# Mutating a nanobody against a bacterial TIGR04076 family protein

Target, a bacterial TIGR04076 family protein: MTDPTSNPNAPQEAPVPAGSAGAAAASGASDEFELYDLRVEVVESGRPFVMHAKKGDWFEVIGGRVILPKDNPSFSLYGLLAVLPFIPAKQRPTHPNDWMTTDTLIASTDPACGVQFKITRLGRRTLRHGDFSVVPLDAGDNA

Starting nanobody (VHH): EVQLVESGGGVVQPGGSLRLSCVASRITFSSRIMAWYRQTPGNQRDWLATIDSRGDTNYADSVKGRFTVSRDNAKNTVYLQMNSLRPEDTALYYCRDPDNNYWGQGTLVTVSS

Computed backbone of the complex, before any changes:
Amino acid sequence: MTDPTSNPNAPQEAPVPAGSAGAAAASGASDEFELYDLRVEVVESGRPFVMHAKKGDWFEVIGGRVILPKDNPSFSLYGLLAVLPFIPAKQRPTHPNDWMTTDTLIASTDPACGVQFKITRLGRRTLRHGDFSVVPLDAGDNA
Amino acid sequence: EVQLVESGGGVVQPGGSLRLSCVASRITFSSRIMAWYRQTPGNQRDWLATIDSRGDTNYADSVKGRFTVSRDNAKNTVYLQMNSLRPEDTALYYCRDPDNNYWGQGTLVTVSS
Repeated sequence: MTDPTSNPNAPQEAPVPAGSAGAAAASGASDEFELYDLRVEVVESGRPFVMHAKKGDWFEVIGGRVILPKDNPSFSLYGLLAVLPFIPAKQRPTHPNDWMTTDTLIASTDPACGVQFKITRLGRRTLRHGDFSVVPLDAGDNA
Repeated sequence: EVQLVESGGGVVQPGGSLRLSCVASRITFSSRIMAWYRQTPGNQRDWLATIDSRGDTNYADSVKGRFTVSRDNAKNTVYLQMNSLRPEDTALYYCRDPDNNYWGQGTLVTVSS
């Protein structure tokens, strides 16, 4: 059983109860976890479009990569500023009642421009810890 | 390297059905998320549906309830069953392996009376 053991690089936490050395992930092999792939798309609420973001512009987030479409390989810089803080949370499975689960629209950071972005979860991708981090999983956690 | 070949497009009447196929030539197809998109002239490509390696699906609101994506890992094939077709579904339909950013050439669907 793999548990979400302490990150060895994290500051040592306050005393951990003796019998609670981390809990295993529930998703599959002991070193696996899931992330959602995401689509981020410019949508409008009916206003003329500004800040170098055109309705229908989009990119995807696949694992740790931002993938731009081949035939439109740019995305608004200020649009990225608005959506990036939500992307790591949107990639993680969240409780059905969490607003990260239910809400898809993000307003631009410019209150005058009226541009909105939609973040859509496309599907879950199984990933392996070692493909992303050199920090070992806790060797004492029943790997 | 990935090659994606779509087929099954054609002309249908409103209310009709078509089944699109996309054959991928990749040894690791069973582990891939596969997706369907469509494009009308002058517009960006719209995402329609995604199917992950476990067979779980997600759909754009515009096609939910009418389109069904499925996969056959033994044949390296992803399918899009399109029912209750409408004139606005007329488009060039693409499959895609998002991880490798590969697109096929697409298959044309025309819905006209």

The site lay mainly on the target's strands, where acidic E34, D37 and E60 and basic R39, R65, R124 and R125 mixed with hydrophobic W58, I62, I67 and L122. The nanobody met it with all three CDRs and several framework residues. Numbering is sequential along each chain, not by an antibody scheme.

Every structure here, and every gain, loss or tie, is a computational estimate rather than a measurement. Each round modified the current lead and was compared with it.

## Round 1: R to Y at position 96

The binder's R96, in CDR3, packed on target W58 and formed a salt bridge with target E60. With tyrosine, predicted affinity was about the same, and the starting design remained the lead. Y96 kept only the W58 contact, while binder Y37 gained a hydrogen bond to target R39, perhaps offsetting the lost bridge.

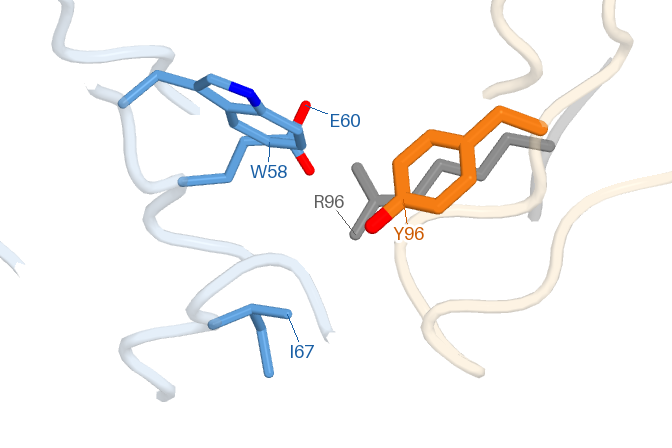
Position 96, with the old R in gray, the new Y in orange, and target W58, E60 and I67 in blue. Each close-up shows one of several predicted models, with close polar atoms joined by dashes; only those that persist from model to model count as bonds in the text.

## Round 2: I to Y at position 33

In CDR1, I33 rested against target D37 and R125. Tyrosine was expected to leave affinity essentially unchanged and was not kept. It hydrogen-bonded to D37 and packed on target G123, but the pose shifted and binder R45 lost its salt bridge to target D71. Gains and losses may have cancelled.

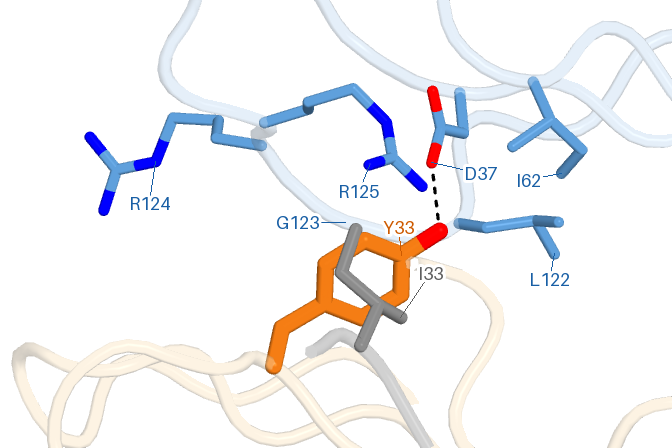
I to Y at position 33, near target D37, G123 and R125.

## Round 3: D to W at position 52

D52, in CDR2, only grazed target G123 and R124. Tryptophan was predicted to weaken binding sharply and was dropped. The variant could not be placed reliably on the target, so no contacts explain the result, though the large ring may have lacked room.

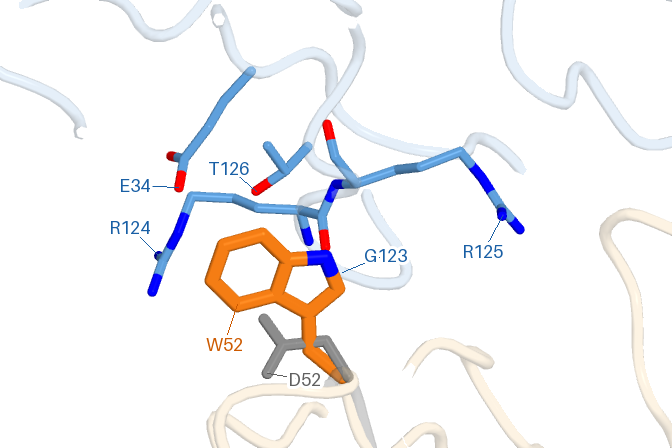
D to W at position 52, laid onto the earlier pose beside target G123 and R124.

## Round 4: P to L at position 98

P98, in CDR3, lay against target I62. Leucine was predicted to boost binding greatly, and this design became the current lead. L98 packed on target L122 instead, and binder T50 gained a hydrogen bond to that residue's backbone, although binder D99 lost its salt bridge to target R65. Hydrophobic contact probably helped, as may freeing the loop from proline's rigid ring.

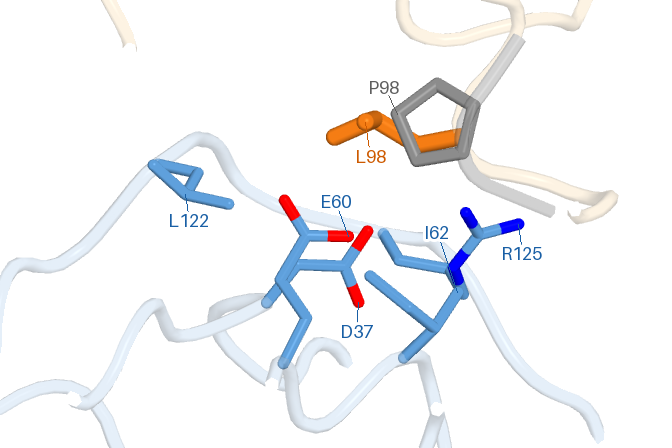
P to L at position 98 near target I62 and L122, with the old binder laid onto the new pose.

## Round 5: S to K at position 53

S53, in CDR2, had no lasting contact with the target. Predicted affinity was lower with lysine, so serine stayed. K53 did hydrogen-bond to target T126, leaving the loss unexplained by the contacts.

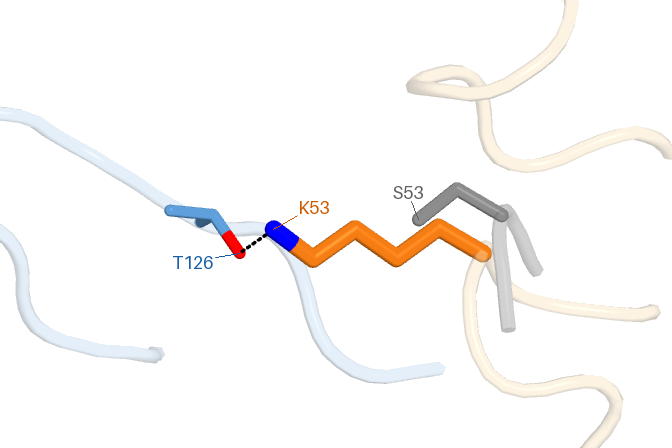
S to K at position 53, beside target T126.

## Round 6: N to L at position 101

N101, in CDR3, packed on target I67 and K70 and hydrogen-bonded to K70 and the L68 backbone. Leucine made no clear difference to predicted binding, and the lead stood. L101 retained only the I67 contact, so better hydrophobic packing perhaps just paid for the lost hydrogen bonds.

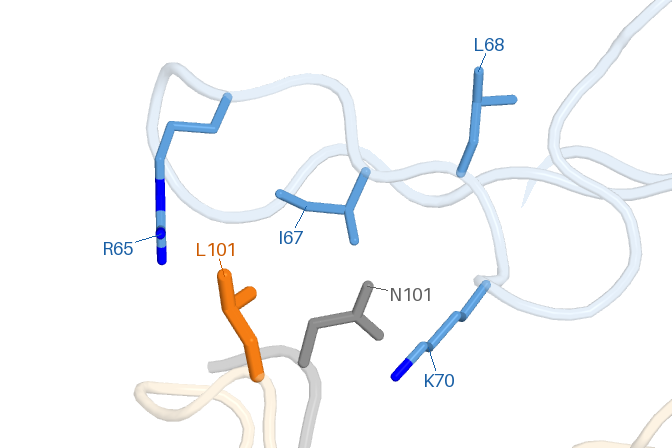
N to L at position 101, among target I67, L68 and K70.

## Round 7: R to N at position 32 and D to R at position 56

The binder's R32 made no steady contact, while its D56 formed a salt bridge with target R124. Together the mutations were expected to enhance affinity, and both entered the lead. N32 also stayed clear of the target. In a shifted pose, R56 bridged to target E34 and packed on R124 despite their like charges, while binder D46 paired with target R39. Position 56 looked the likelier contributor, but this round could not separate the two.

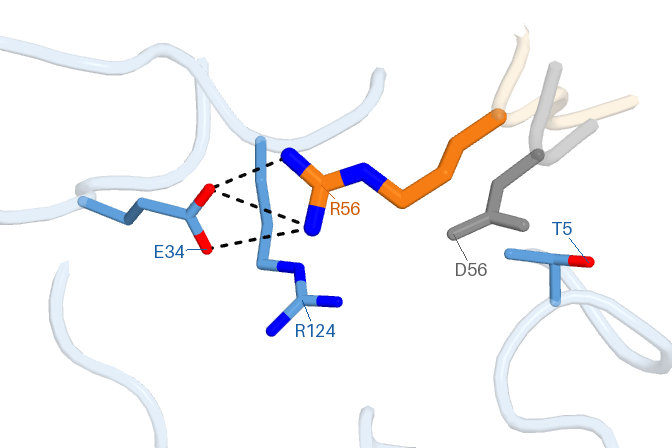
D to R at position 56, with target E34 and R124.

## Round 8: R to S at position 54

R54, in CDR2, also formed a salt bridge with target E34. Predicted affinity held about level with serine, and the lead kept its arginine. S54 had no steady contact, suggesting that this bridge was dispensable, possibly because binder R56 already engaged E34.

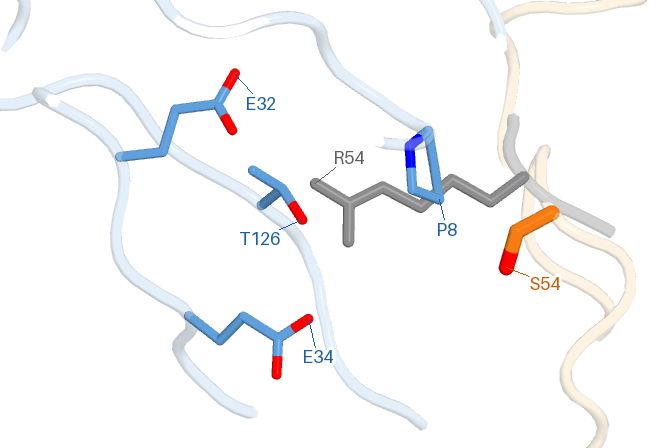
R to S at position 54, near target E32, E34 and T126.

## Round 9: D to Y at position 99

In the current lead, D99 of CDR3 made a salt bridge with target R125 and a backbone hydrogen bond to target R65. Tyrosine was predicted to diminish binding severely and was discarded. Y99 kept the hydrogen bond and packed on target I62 and R125, but the pose moved and binder D46 lost its bridge to target R39. Packing apparently could not replace a negative charge near two arginines.

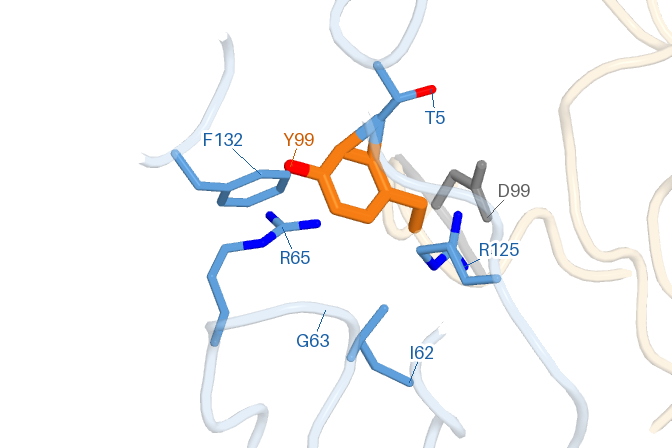
D to Y at position 99 near target I62, R65 and R125, with the old binder laid onto the new pose.

## Round 10: T to I at position 50 and R to N at position 96

Binder T50 hydrogen-bonded to the backbone of target L122, and binder R96 paired with target E60. Predicted affinity was far lower for the double mutant, which was set aside. The pose shifted, I50 merely packed on L122, and N96 lost touch with the target. Either lost polar contact could have mattered, though the E60 bridge had been expendable with tyrosine in round 1.

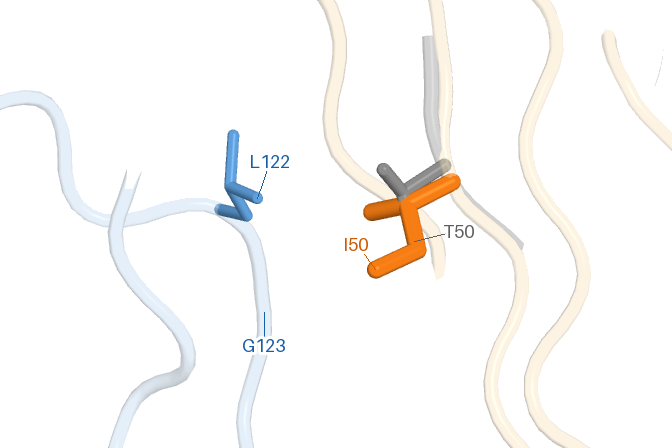
T to I at position 50, beside target L122 and G123.

## Round 11: R to D at position 56

Binder R56 bridged to target E34 and lay along target R124. Restoring aspartate, with binder N32 still present, was predicted to weaken binding, so arginine stayed. D56 scarcely reached R124, and the bridge from binder D46 to target R39 disappeared. This reversal supported R56 as a source of the gain in round 7.

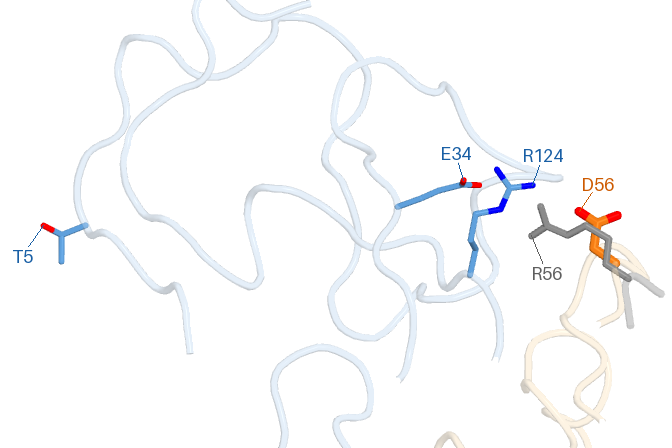
R to D at position 56, with target E34 and R124.

## Round 12: N to G at position 58 and Y to F at position 59

In CDR2, N58 packed on target L122 and G123, whereas Y59 had no steady contact. The pair was expected to reduce affinity and was not adopted. G58 hardly touched L122, and F59 remained off the interface. Lost packing was a plausible cause, but neither mutation was tested alone.

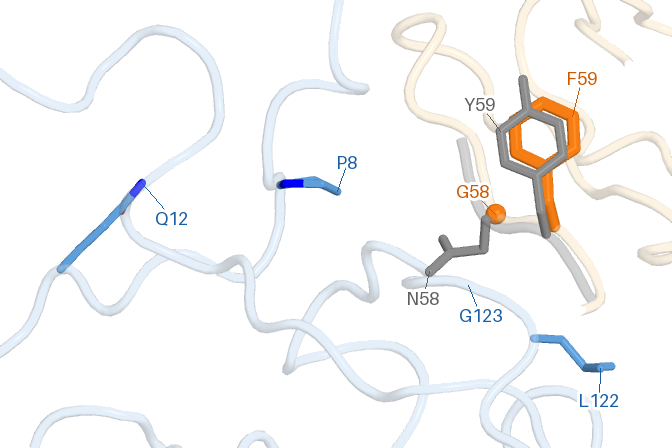
N to G at position 58 and Y to F at position 59, with target L122 and G123.

## Round 13: R to Y at position 54

Binder R54 still paired with target E34. Tyrosine left predicted binding much as it was, and the lead did not change. The pose shifted and Y54 only brushed target T126, again suggesting that this bridge contributed little.

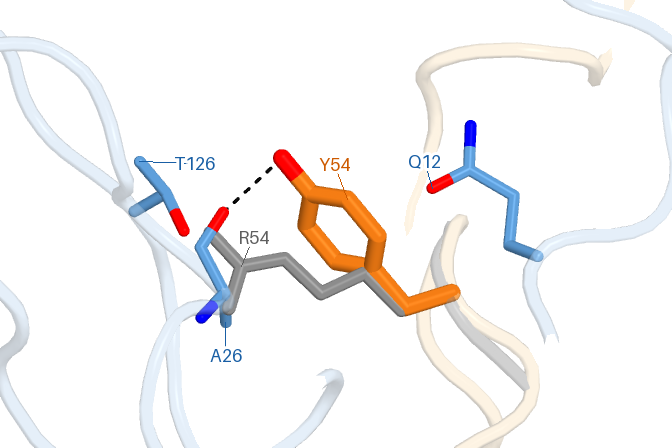
R to Y at position 54 near target T126, with the old binder laid onto the new pose.

## Round 14: R to T at position 56 and Y to S at position 59

Binder R56 contacted target E34 and R124, while binder Y59 had no regular partner on the target. This combination was predicted to diminish binding greatly and went no further. Neither new residue held a contact, and binder T50 lost its hydrogen bond to target L122. Losing R56 probably hurt, as in round 11, but removing the ring at 59 may also have unsettled CDR2.

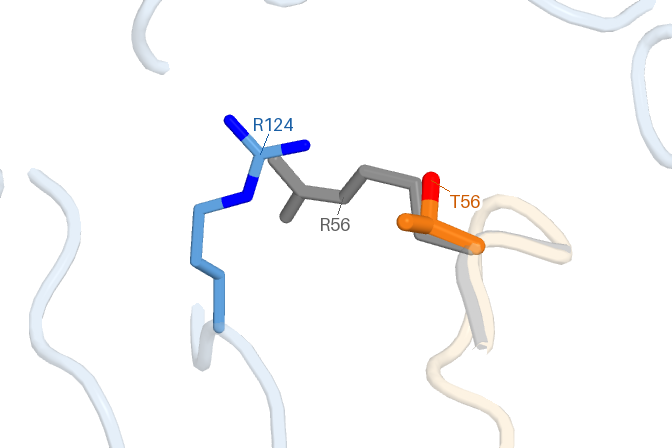
R to T at position 56 near target R124, with the old binder laid onto the new pose.

## Round 15: Y to M at position 59 and D to Y at position 99

Binder Y59 sat off the interface, and binder D99 engaged target R65 and R125. With both replaced, predicted affinity was much lower, and the lead was retained. M59 made no steady contact, and Y99 again traded the R125 salt bridge for packing. Given round 9, Y99 alone could account for the loss.

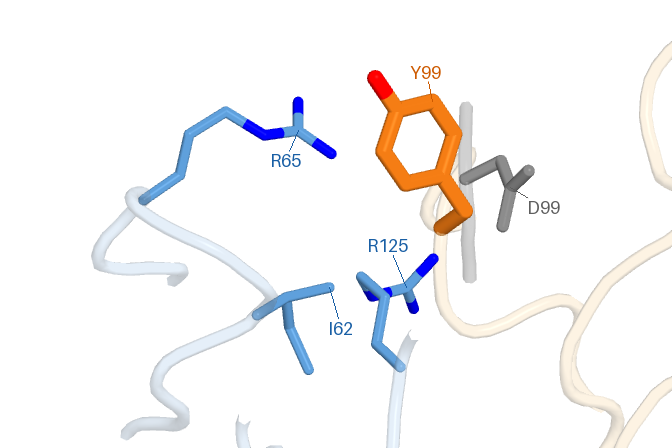
D to Y at position 99, among target I62, R65 and R125.

## Round 16: N to L at position 101

In the current lead, binder N101 barely reached target I67. Leucine was predicted to strengthen binding and was carried forward. L101 packed on both target I62 and I67, and binder L98 gained a backbone hydrogen bond to target R125. Unlike in round 6, the asparagine had no hydrogen bonds to give up, which may explain why the same mutation now helped.

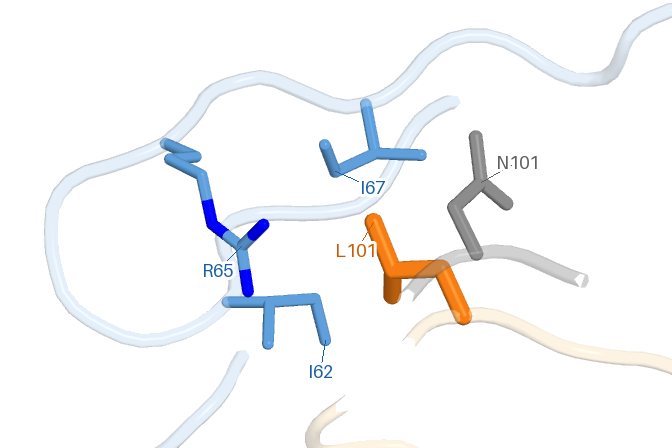
N to L at position 101, with target I62, R65 and I67.

## Round 17: L to F at position 98

By now, binder L98's steady contact was its backbone hydrogen bond to target R125. Phenylalanine was expected to reduce affinity, so leucine stayed. F98 packed on target D37 and L122, but the pose shifted, and both that bond and binder D99's bond to target R65 were lost. The bulkier ring may have displaced CDR3.

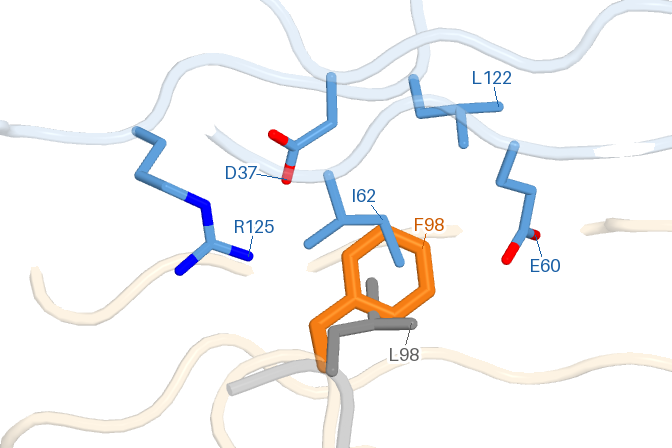
L to F at position 98, among target D37, L122 and R125.

## The resulting design

The best design came from round 16 and carried N32, R56, L98 and L101. Its predicted affinity was far higher than that of the starting nanobody, and its interface was modelled with confidence.

Its sequence: EVQLVESGGGVVQPGGSLRLSCVASRITFSSNIMAWYRQTPGNQRDWLATIDSRGRTNYADSVKGRFTVSRDNAKNTVYLQMNSLRPEDTALYYCRDLDNLYWGQGTLVTVSS

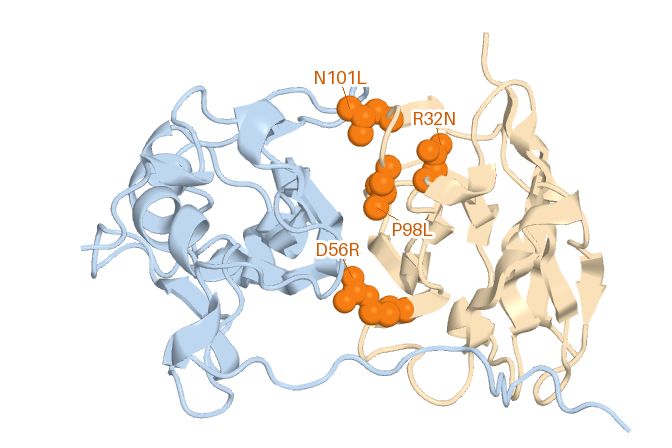
The whole final complex, with the target pale blue, the binder pale orange and the changed side chains as orange spheres.

## What this target wants

The predictions favored a CDR3 combining aliphatic and acidic side chains: leucine at 98 rather than proline or phenylalanine, aspartate at 99 facing target R125, and leucine at 101 where it could reach both target I62 and I67. In CDR2, they favored arginine at 56, pairing with target E34. Binder T50 and N58, along target L122 and G123, seemed worth keeping, although they were changed only in double mutants. Framework Y37, Q44, R45, D46 and W47 also carried the modelled interface but were never varied.

Binder positions 33, 54 and 96 each tolerated tyrosine without a predicted gain. The predictions argued against tryptophan at 52, lysine at 53, aspartate at 56 and tyrosine at 99. Extra packing was generally not favored when it cost an existing salt bridge or backbone hydrogen bond in CDR3.